# Mutating a nanobody against a META domain-containing protein

The target was a META domain-containing protein from Mesonia.

Target sequence: MKNIGLVLIVMVFSVFGCKSPKEAVAELQSGKYDIVSINGEEIDDKAQVDINFNTEASRVTGSAGCNKYTASYTVENGMLEVKQAAVTKMSCMFMSIETQFLKAMSQVKSYKYKEDMILLLDENKNVILKGKK

Starting nanobody, numbered sequentially along the chain: QVQLQESGGGLVQPGGSLRLSCAASGSTISDYSVGWYRQDPGKGRELVALINSDGDTDYAGSVKGRFTISRDNAKNTVYLEMSSLKPEDTAVYYCNAAGFSPGGEFLDFWGQGTQVTVSS

Here is the predicted structure of the unmutated complex.
């Protein structure tokens, strides 16, 4: 019986490889998130730090720990920049958390959704804020 | 109470310029963050330019280098100088003043808007 040269099938399967996945840039949605970590450190939930996105007005609002804040933002294709916040001028025991939070907000450059969480990232793609619905 | 009135909108050709004015009455706006926003039908308002109470300015990436926000405290007015206008700049433009009362209440005032149309 003859020799067998079944070489071609493997090459055909290689040619039909998958296309590159398309980018998945989720549109920013209005909603409130409770901040659970800043720069990888979990925060005391008694501080009640939160972010409320309002996409109808390109605005974030919330509590930063001791103070209320509001800031405008810009967003384009998953790139998010939070502008300088207006902040009330109160003191309380959570001022250190508040300072860290407002600094982190000023460093945000992008976002990702992960399950019921929003991840806010800096220019180096480090997760600097995690918010949970 | 602050009241805001926009003016200076209109029809302009691509590459043209416009100056928008936001005149405030009732109270001074020097302690407020003042922004220009724009809105296409069926969409939310997007930030175009911002001037904070300390005088710092910021811009949306799409208008940076073409638009300039400024303040004239003597006239209680904020301006948006728009140059190199493009069809995608067509929108209703709104002025906003936002801040907090001494008691910590969020204060948020909007004008009625002025139409800018960029078409050949």
């Amino acid at each position: 019986m003859k020799n067998i040269g079944l070489v071609l099938i493997v090459m055909v399967f290689s040619v039909f490889g998958c296309k590159s996945p398309k980018e998945a840039v989720a549109e920013l949605q209005s909603g409130k998130y409770d901040i659970v970590s800043i720069n990888g450190e979990e925060i005391d939930d008694k501080a009640q730090v939160d972010i409320n996105f309002n996409t109808e007005a390109s605005r974030v609002t919330g509590s930063a720990g001791c103070n209320k804040y509001t800031a405008s933002y810009t967003v384009e294709n998953g790139m998010l920049e939070v502008k300088q916040a207006a902040v009330t001028k109160m003191s309380c025991m959570f001022m250190s958390i508040e300072t860290q939070f407002l600094k982190a907000m000023s460093q945000v450059k992008s976002y990702k959704y992960k399950e019921d969480m929003i991840l806010l990232l800096d220019e180096n793609k480090n997760v600097i804020l995690k918010g949970k619905k | 109470q602050v009241q805001l009135q926009e003016s200076g909108g209109g029809l302009v050709q691509p590459g043209g310029s416009l100056r928008l004015s936001c005149a405030a009455s009732g109270s001074t706006i020097s302690d407020y963050s003042v922004g220009w926003y724009r809105q296409d039908p069926g969409k939310g308002r997007e930030l175009v330019a911002l001037i904070n109470s300390d005088g710092d300015t910021d811009y949306a990436g799409s208008v940076k280098g073409r638009f300039t926000i400024s303040r004239d405290n003597a006239k209680n007015t904020v301006y948006l100088e728009m140059s190199s206008l493009k069809p995608e700049d067509t929108a209703v433009y709104y002025c906003n003043a936002a801040g907090f009362s001494p008691g910590g209440e969020f204060l948020d005032f909007w004008g009625q808007g002025t139409q800018v149309t960029v078409s050949s």

All structures and binding outcomes described here were computed, and none was measured.

## Round 1: D58->W

The predicted outcome for D58->W in CDR2, compared with the starting design, was a large loss. The binder's D58 had rested against target K83 and formed a salt bridge with it, whereas the variant could not be placed reliably on the target. Tryptophan removed the charge and added considerable bulk, either of which might have hurt. The starting design remained the incumbent, the best design so far.

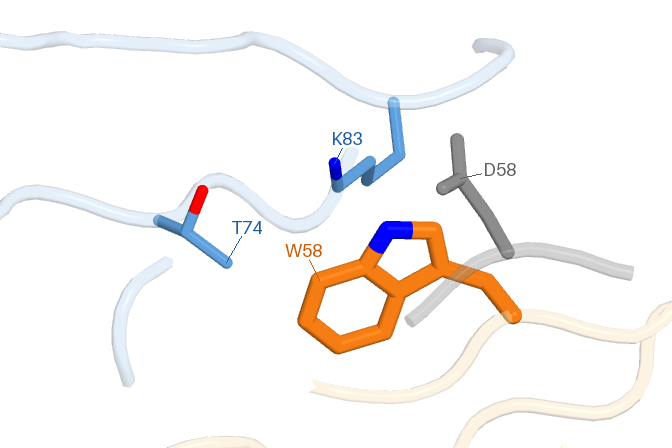
D58->W near target T74 and K83, with the old side chain in gray, the new one in orange and target residues in blue. Each close-up shows one of several predicted models, with close polar atoms joined by dashes; only those that persist from model to model count as bonds in the text.

## Round 2: D108->Y

With D108->Y in CDR3, interaction with the target was predicted to be strongly disfavoured. The aspartate had formed a salt bridge with target R59, and no dependable binding geometry emerged for the variant. A large, neutral ring was probably a poor substitute for a carboxylate beside arginine. The incumbent stayed.

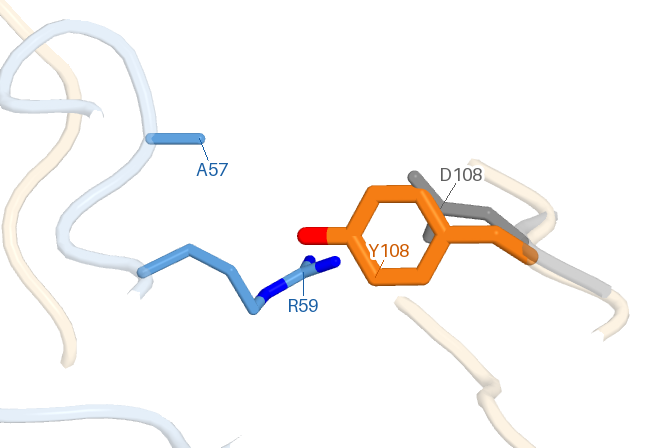
D108->Y, overlaid on the earlier design's pose, with target A57 and R59.

## Round 3: S33->W

In the model, S33->W in CDR1 greatly stabilized the complex. Serine had made no lasting contact with the target, while tryptophan lay against the target loop residues Q84, A85 and A86. The broad indole ring likely buried surface that serine could not reach, with the small alanines allowing a close approach. This variant became the incumbent.

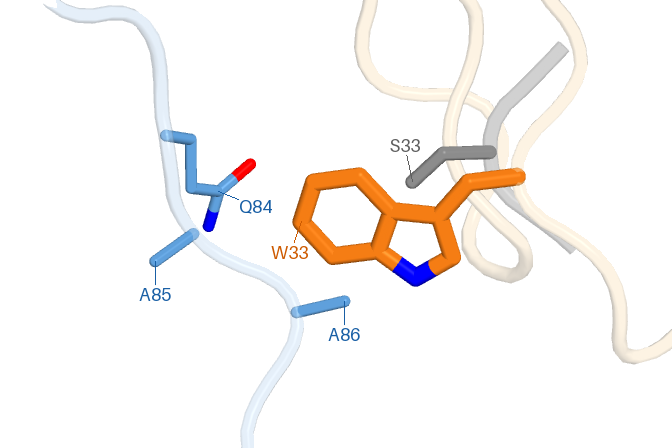
S33->W with target Q84, A85 and A86.

## Round 4: F106->L

The predicted affinity of the CDR3 variant F106->L was higher than the incumbent's. Both side chains sat against T70 on a target strand, and the binder's framework residue Y37 gained packing against target R59. The smaller leucine may have let the surfaces settle together while preserving a nonpolar contact. The mutation was carried forward alongside W33.

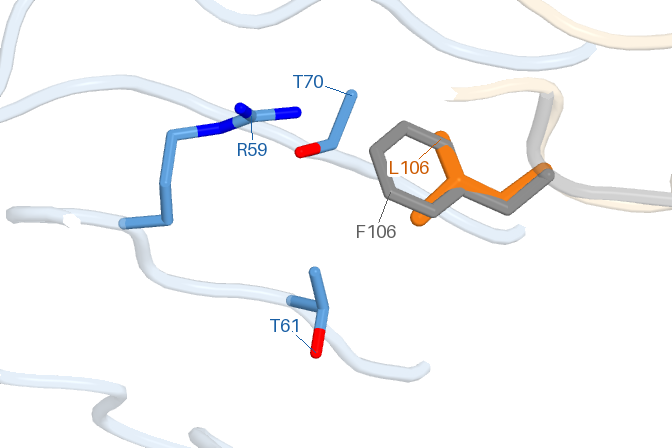
F106->L with target R59, T61 and T70.

## Round 5: N52->L and F100->Y

With N52->L in CDR2 and F100->Y in CDR3 swapped in, the nanobody ended up a much weaker predicted binder. L52 still touched target Q84 but lacked asparagine's hydrogen bond to it. F100 had nestled against target K68, Y69, T70, A86, V87 and T88. Tyrosine kept all but A86 and added hydrogen bonds to the backbone of target Y69 and T70. Binder Y37 also lost its packing against target R59.

New hydrogen bonds need not help, since burying a polar group costs it its interactions with water. Neither mutation could be blamed individually, and both were discarded.

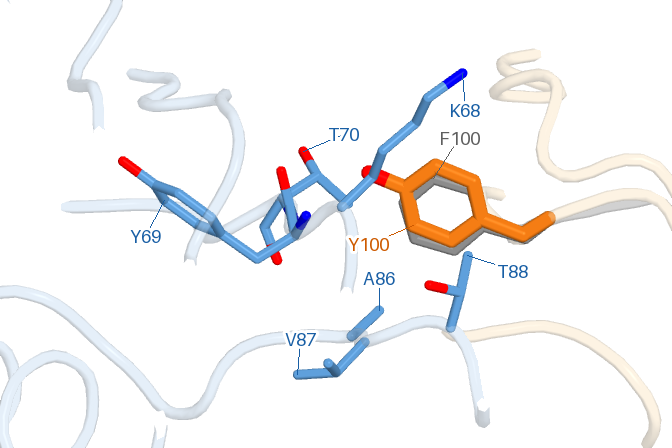
F100->Y with target K68, Y69, T70, A86, V87 and T88.

## Round 6: F100->L

F100->L was predicted to weaken binding severely. Phenylalanine had bridged the target's K68–T70 strand and A86–T88 loop, but the leucine variant had no convincing placement. Hydrophobicity alone was apparently insufficient, suggesting that the ring's size and flatness mattered. F100 was retained.

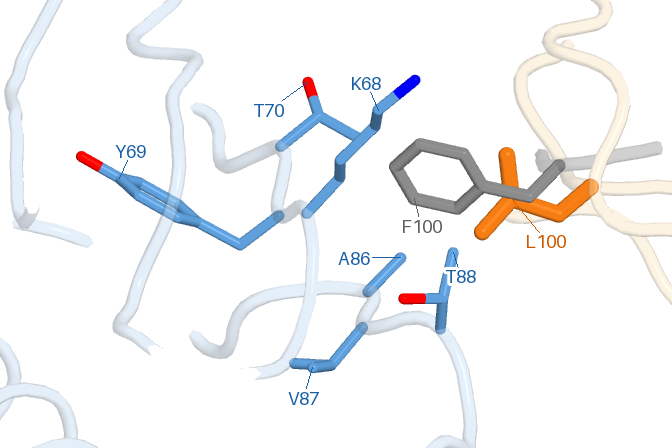
F100->L, overlaid on the earlier design's pose, with target K68–T70 and A86–T88.

## Round 7: G104->Y

Against the incumbent, the computed outcome for G104->Y in CDR3 was a heavy loss. The glycine backbone had hydrogen-bonded to target K68, and the variant gave no trustworthy complex. Glycine can adopt backbone angles that other residues find costly, so tyrosine may have distorted the loop or simply lacked room. The mutation was dropped.

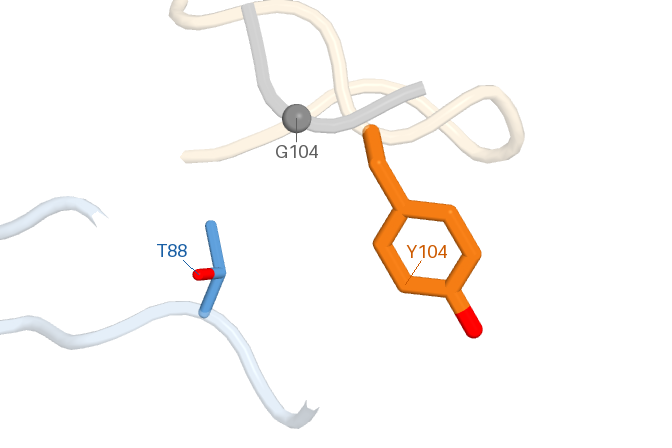
G104->Y, overlaid on the earlier design's pose, with target T88.

## Round 8: S101->D

With S101->D in CDR3, the modelled interaction was essentially unaffected. Neither residue made steady contact with the target. Nearby, binder E105 gained a salt bridge with target K68, while binder G104 lost its backbone hydrogen bond to that lysine. These changes may have offset each other, and the incumbent kept S101.

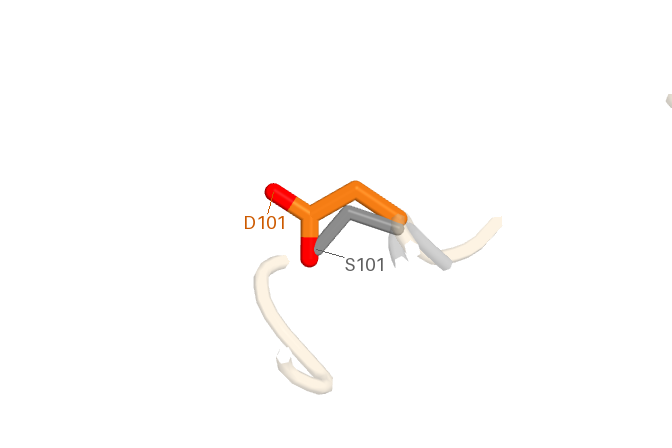
S101->D, with no target residue close enough to be drawn.

## Round 9: D58->W and L106->Y

Together, D58->W and L106->Y greatly destabilized the predicted complex. The incumbent had paired D58 with target K83 and set L106 against target T70, but the variant's position was too uncertain to assign contacts. Round 1 made W58 a plausible cause, leaving the effect of Y106 unresolved. Neither was kept.

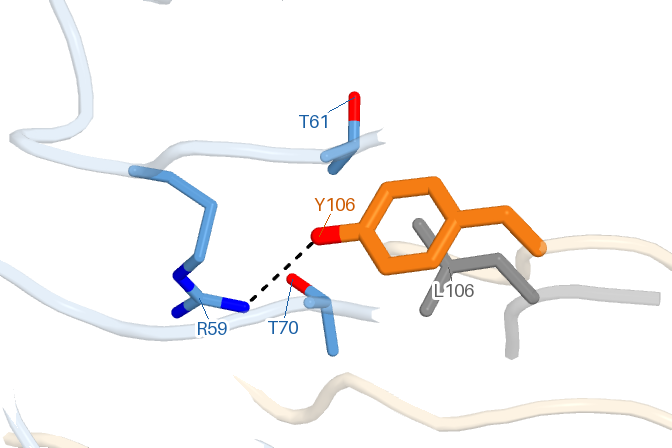
L106->Y with target R59, T61 and T70.

## Round 10: D58->W

The expected affinity with D58->W alone was far lower than the incumbent's. As in round 1, replacing the salt-bridge partner of target K83 left no reliable binding geometry. The gains from W33 and L106 evidently did not make tryptophan tolerable here, and D58 stayed.

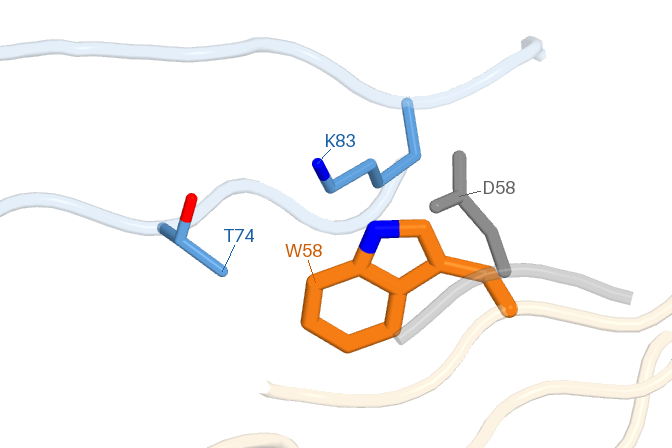
D58->W with target T74 and K83.

## Round 11: W33->V and D108->E

Swapping in W33->V and D108->E produced a much weaker binder in the model. Where tryptophan had covered target Q84, A85 and A86, valine only grazed A86. Glutamate preserved the salt bridge with target R59. Elsewhere, the binder lost Y37's packing against target R59 and G104's backbone hydrogen bond to target K68.

Uncovering the target loop was a likely cause, consistent with round 3, although the longer acid could also have contributed. The incumbent stood.

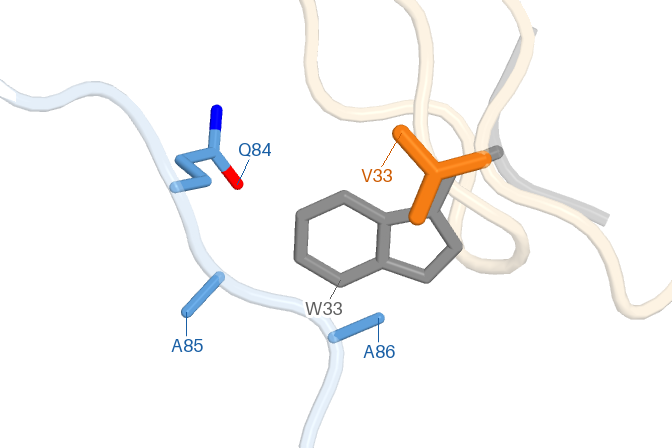
W33->V with target Q84, A85 and A86.

## Round 12: L50->H

L50->H in CDR2 was predicted to weaken binding sharply. Leucine had lightly brushed target S72 and K83, and histidine made similarly faint contact with target S72 and Q84. These small differences did not explain so large a loss, though partly burying a polar ring may have been costly. L50 was kept.

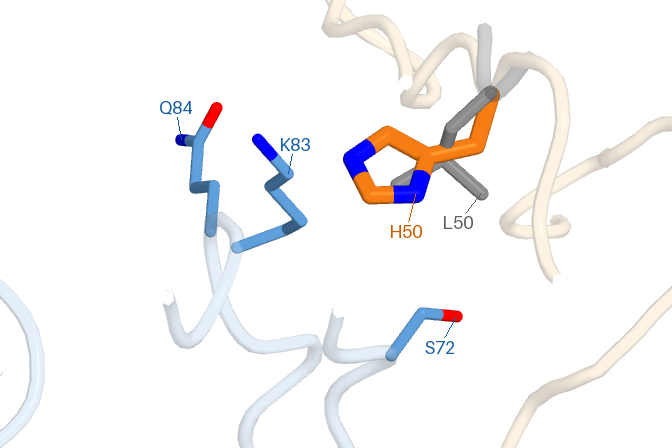
L50->H with target S72, K83 and Q84.

## Round 13: F100->M and D108->P

The modelled result for F100->M with D108->P was a large loss relative to the incumbent. The pair removed both the ring spanning the target's strand and loop and the acid facing target R59, and no credible complex was found. Earlier substitutions had shown both positions to be sensitive, so either mutation could have been responsible. Both were set aside.

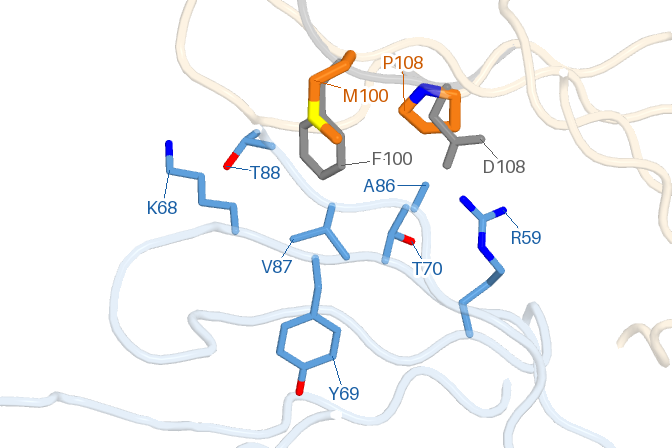
F100->M and D108->P, overlaid on the earlier design's pose, with target R59, K68–T70 and A86–T88.

## Round 14: V34->M and A98->V

With V34->M in CDR1 and A98->V in CDR3, interaction with the target was predicted to be favoured. Position 34 had no persistent target contact before or after. A98 had skimmed target R59, and valine lightly reached target T70 as well. Binder Y37 switched from packing against target R59 to hydrogen-bonding with it.

Valine may have filled a little interfacial space, while methionine may have adjusted the nanobody's internal packing. Their contributions were not separated, and both entered the new incumbent.

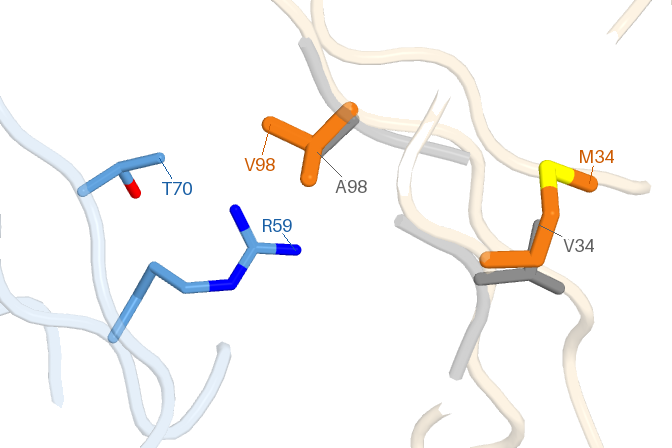
A98->V and V34->M with target R59 and T70.

## Round 15: D108->P

On its own, D108->P severely destabilized the computed complex. Without the aspartate that had paired with target R59, the binder could not be positioned with any certainty. Proline may also have constrained the backbone, but the similar result with tyrosine pointed to lost charge as a shared cause. The incumbent was unchanged.

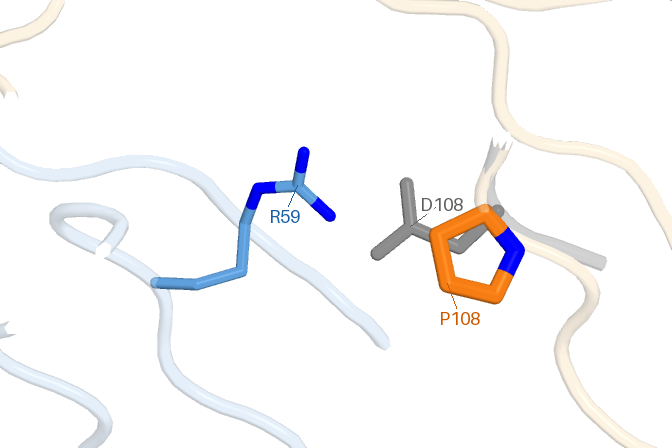
D108->P, overlaid on the earlier design's pose, with target R59.

## Round 16: D58->N

The predicted affinity of the D58->N variant was about the same as the incumbent's. Asparagine still rested against target K83 and replaced the salt bridge with a hydrogen bond. The charge therefore seemed dispensable when a compact polar partner remained, suggesting that tryptophan had suffered from its bulk or its poor fit as such a partner. The incumbent kept D58.

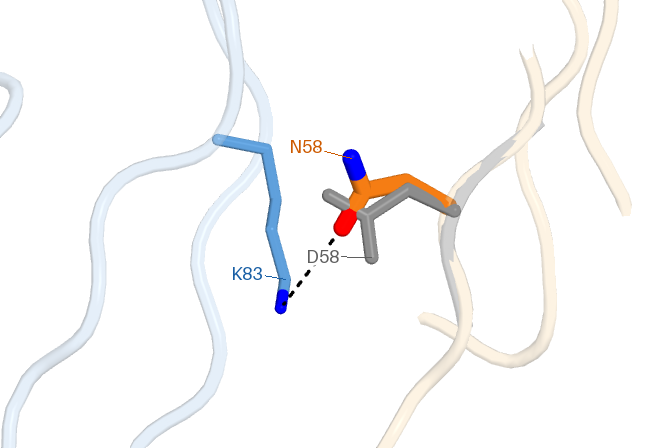
D58->N with target K83.

## The final design: S33->W, V34->M, A98->V and F106->L

The best design overall came from round 14. It was predicted to bind far better than the starting nanobody, and its interface was modelled with confidence.

Final sequence: QVQLQESGGGLVQPGGSLRLSCAASGSTISDYWMGWYRQDPGKGRELVALINSDGDTDYAGSVKGRFTISRDNAKNTVYLEMSSLKPEDTAVYYCNAVGFSPGGELLDFWGQGTQVTVSS

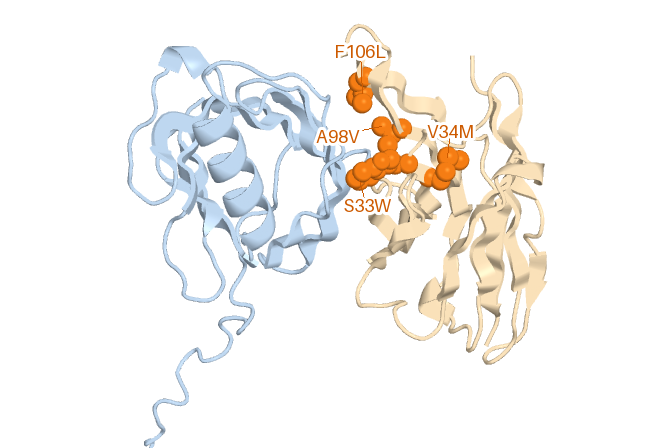
The whole final complex, with the target in pale blue, the binder in pale orange and side chains that differ from the start as orange spheres.

## What this target wanted from a binder

The predictions favoured aromatic rings at binder positions 33 and 100: tryptophan over the target's Q84–A86 loop segment, and phenylalanine across its K68–T70 strand and A86–T88. Beside target T70, leucine was preferred to phenylalanine at position 106. M34 and V98 helped as a pair.

The target's basic residues called for different partners. R59 favoured an acid at binder position 108, accompanied by hydrogen bonds from binder Y37 and N96, whereas K83 accepted either aspartate or asparagine at position 58. Binder L50 lay against target S72 and K83, and binder N52 hydrogen-bonded to target Q84.

The framework also contributed to the modelled interface, though it was never varied. Y37 hydrogen-bonded to target S72, R45 made backbone hydrogen bonds with target E56 and S58, L47 covered target S72, T74 and K83, and W110 met target A57.

The predictions argued against tryptophan at binder position 58, histidine at 50, leucine at 100, tyrosine at 104, and tyrosine or proline at 108. Added bulk was most clearly favoured at position 33, where a small side chain had left nearby target surface uncovered.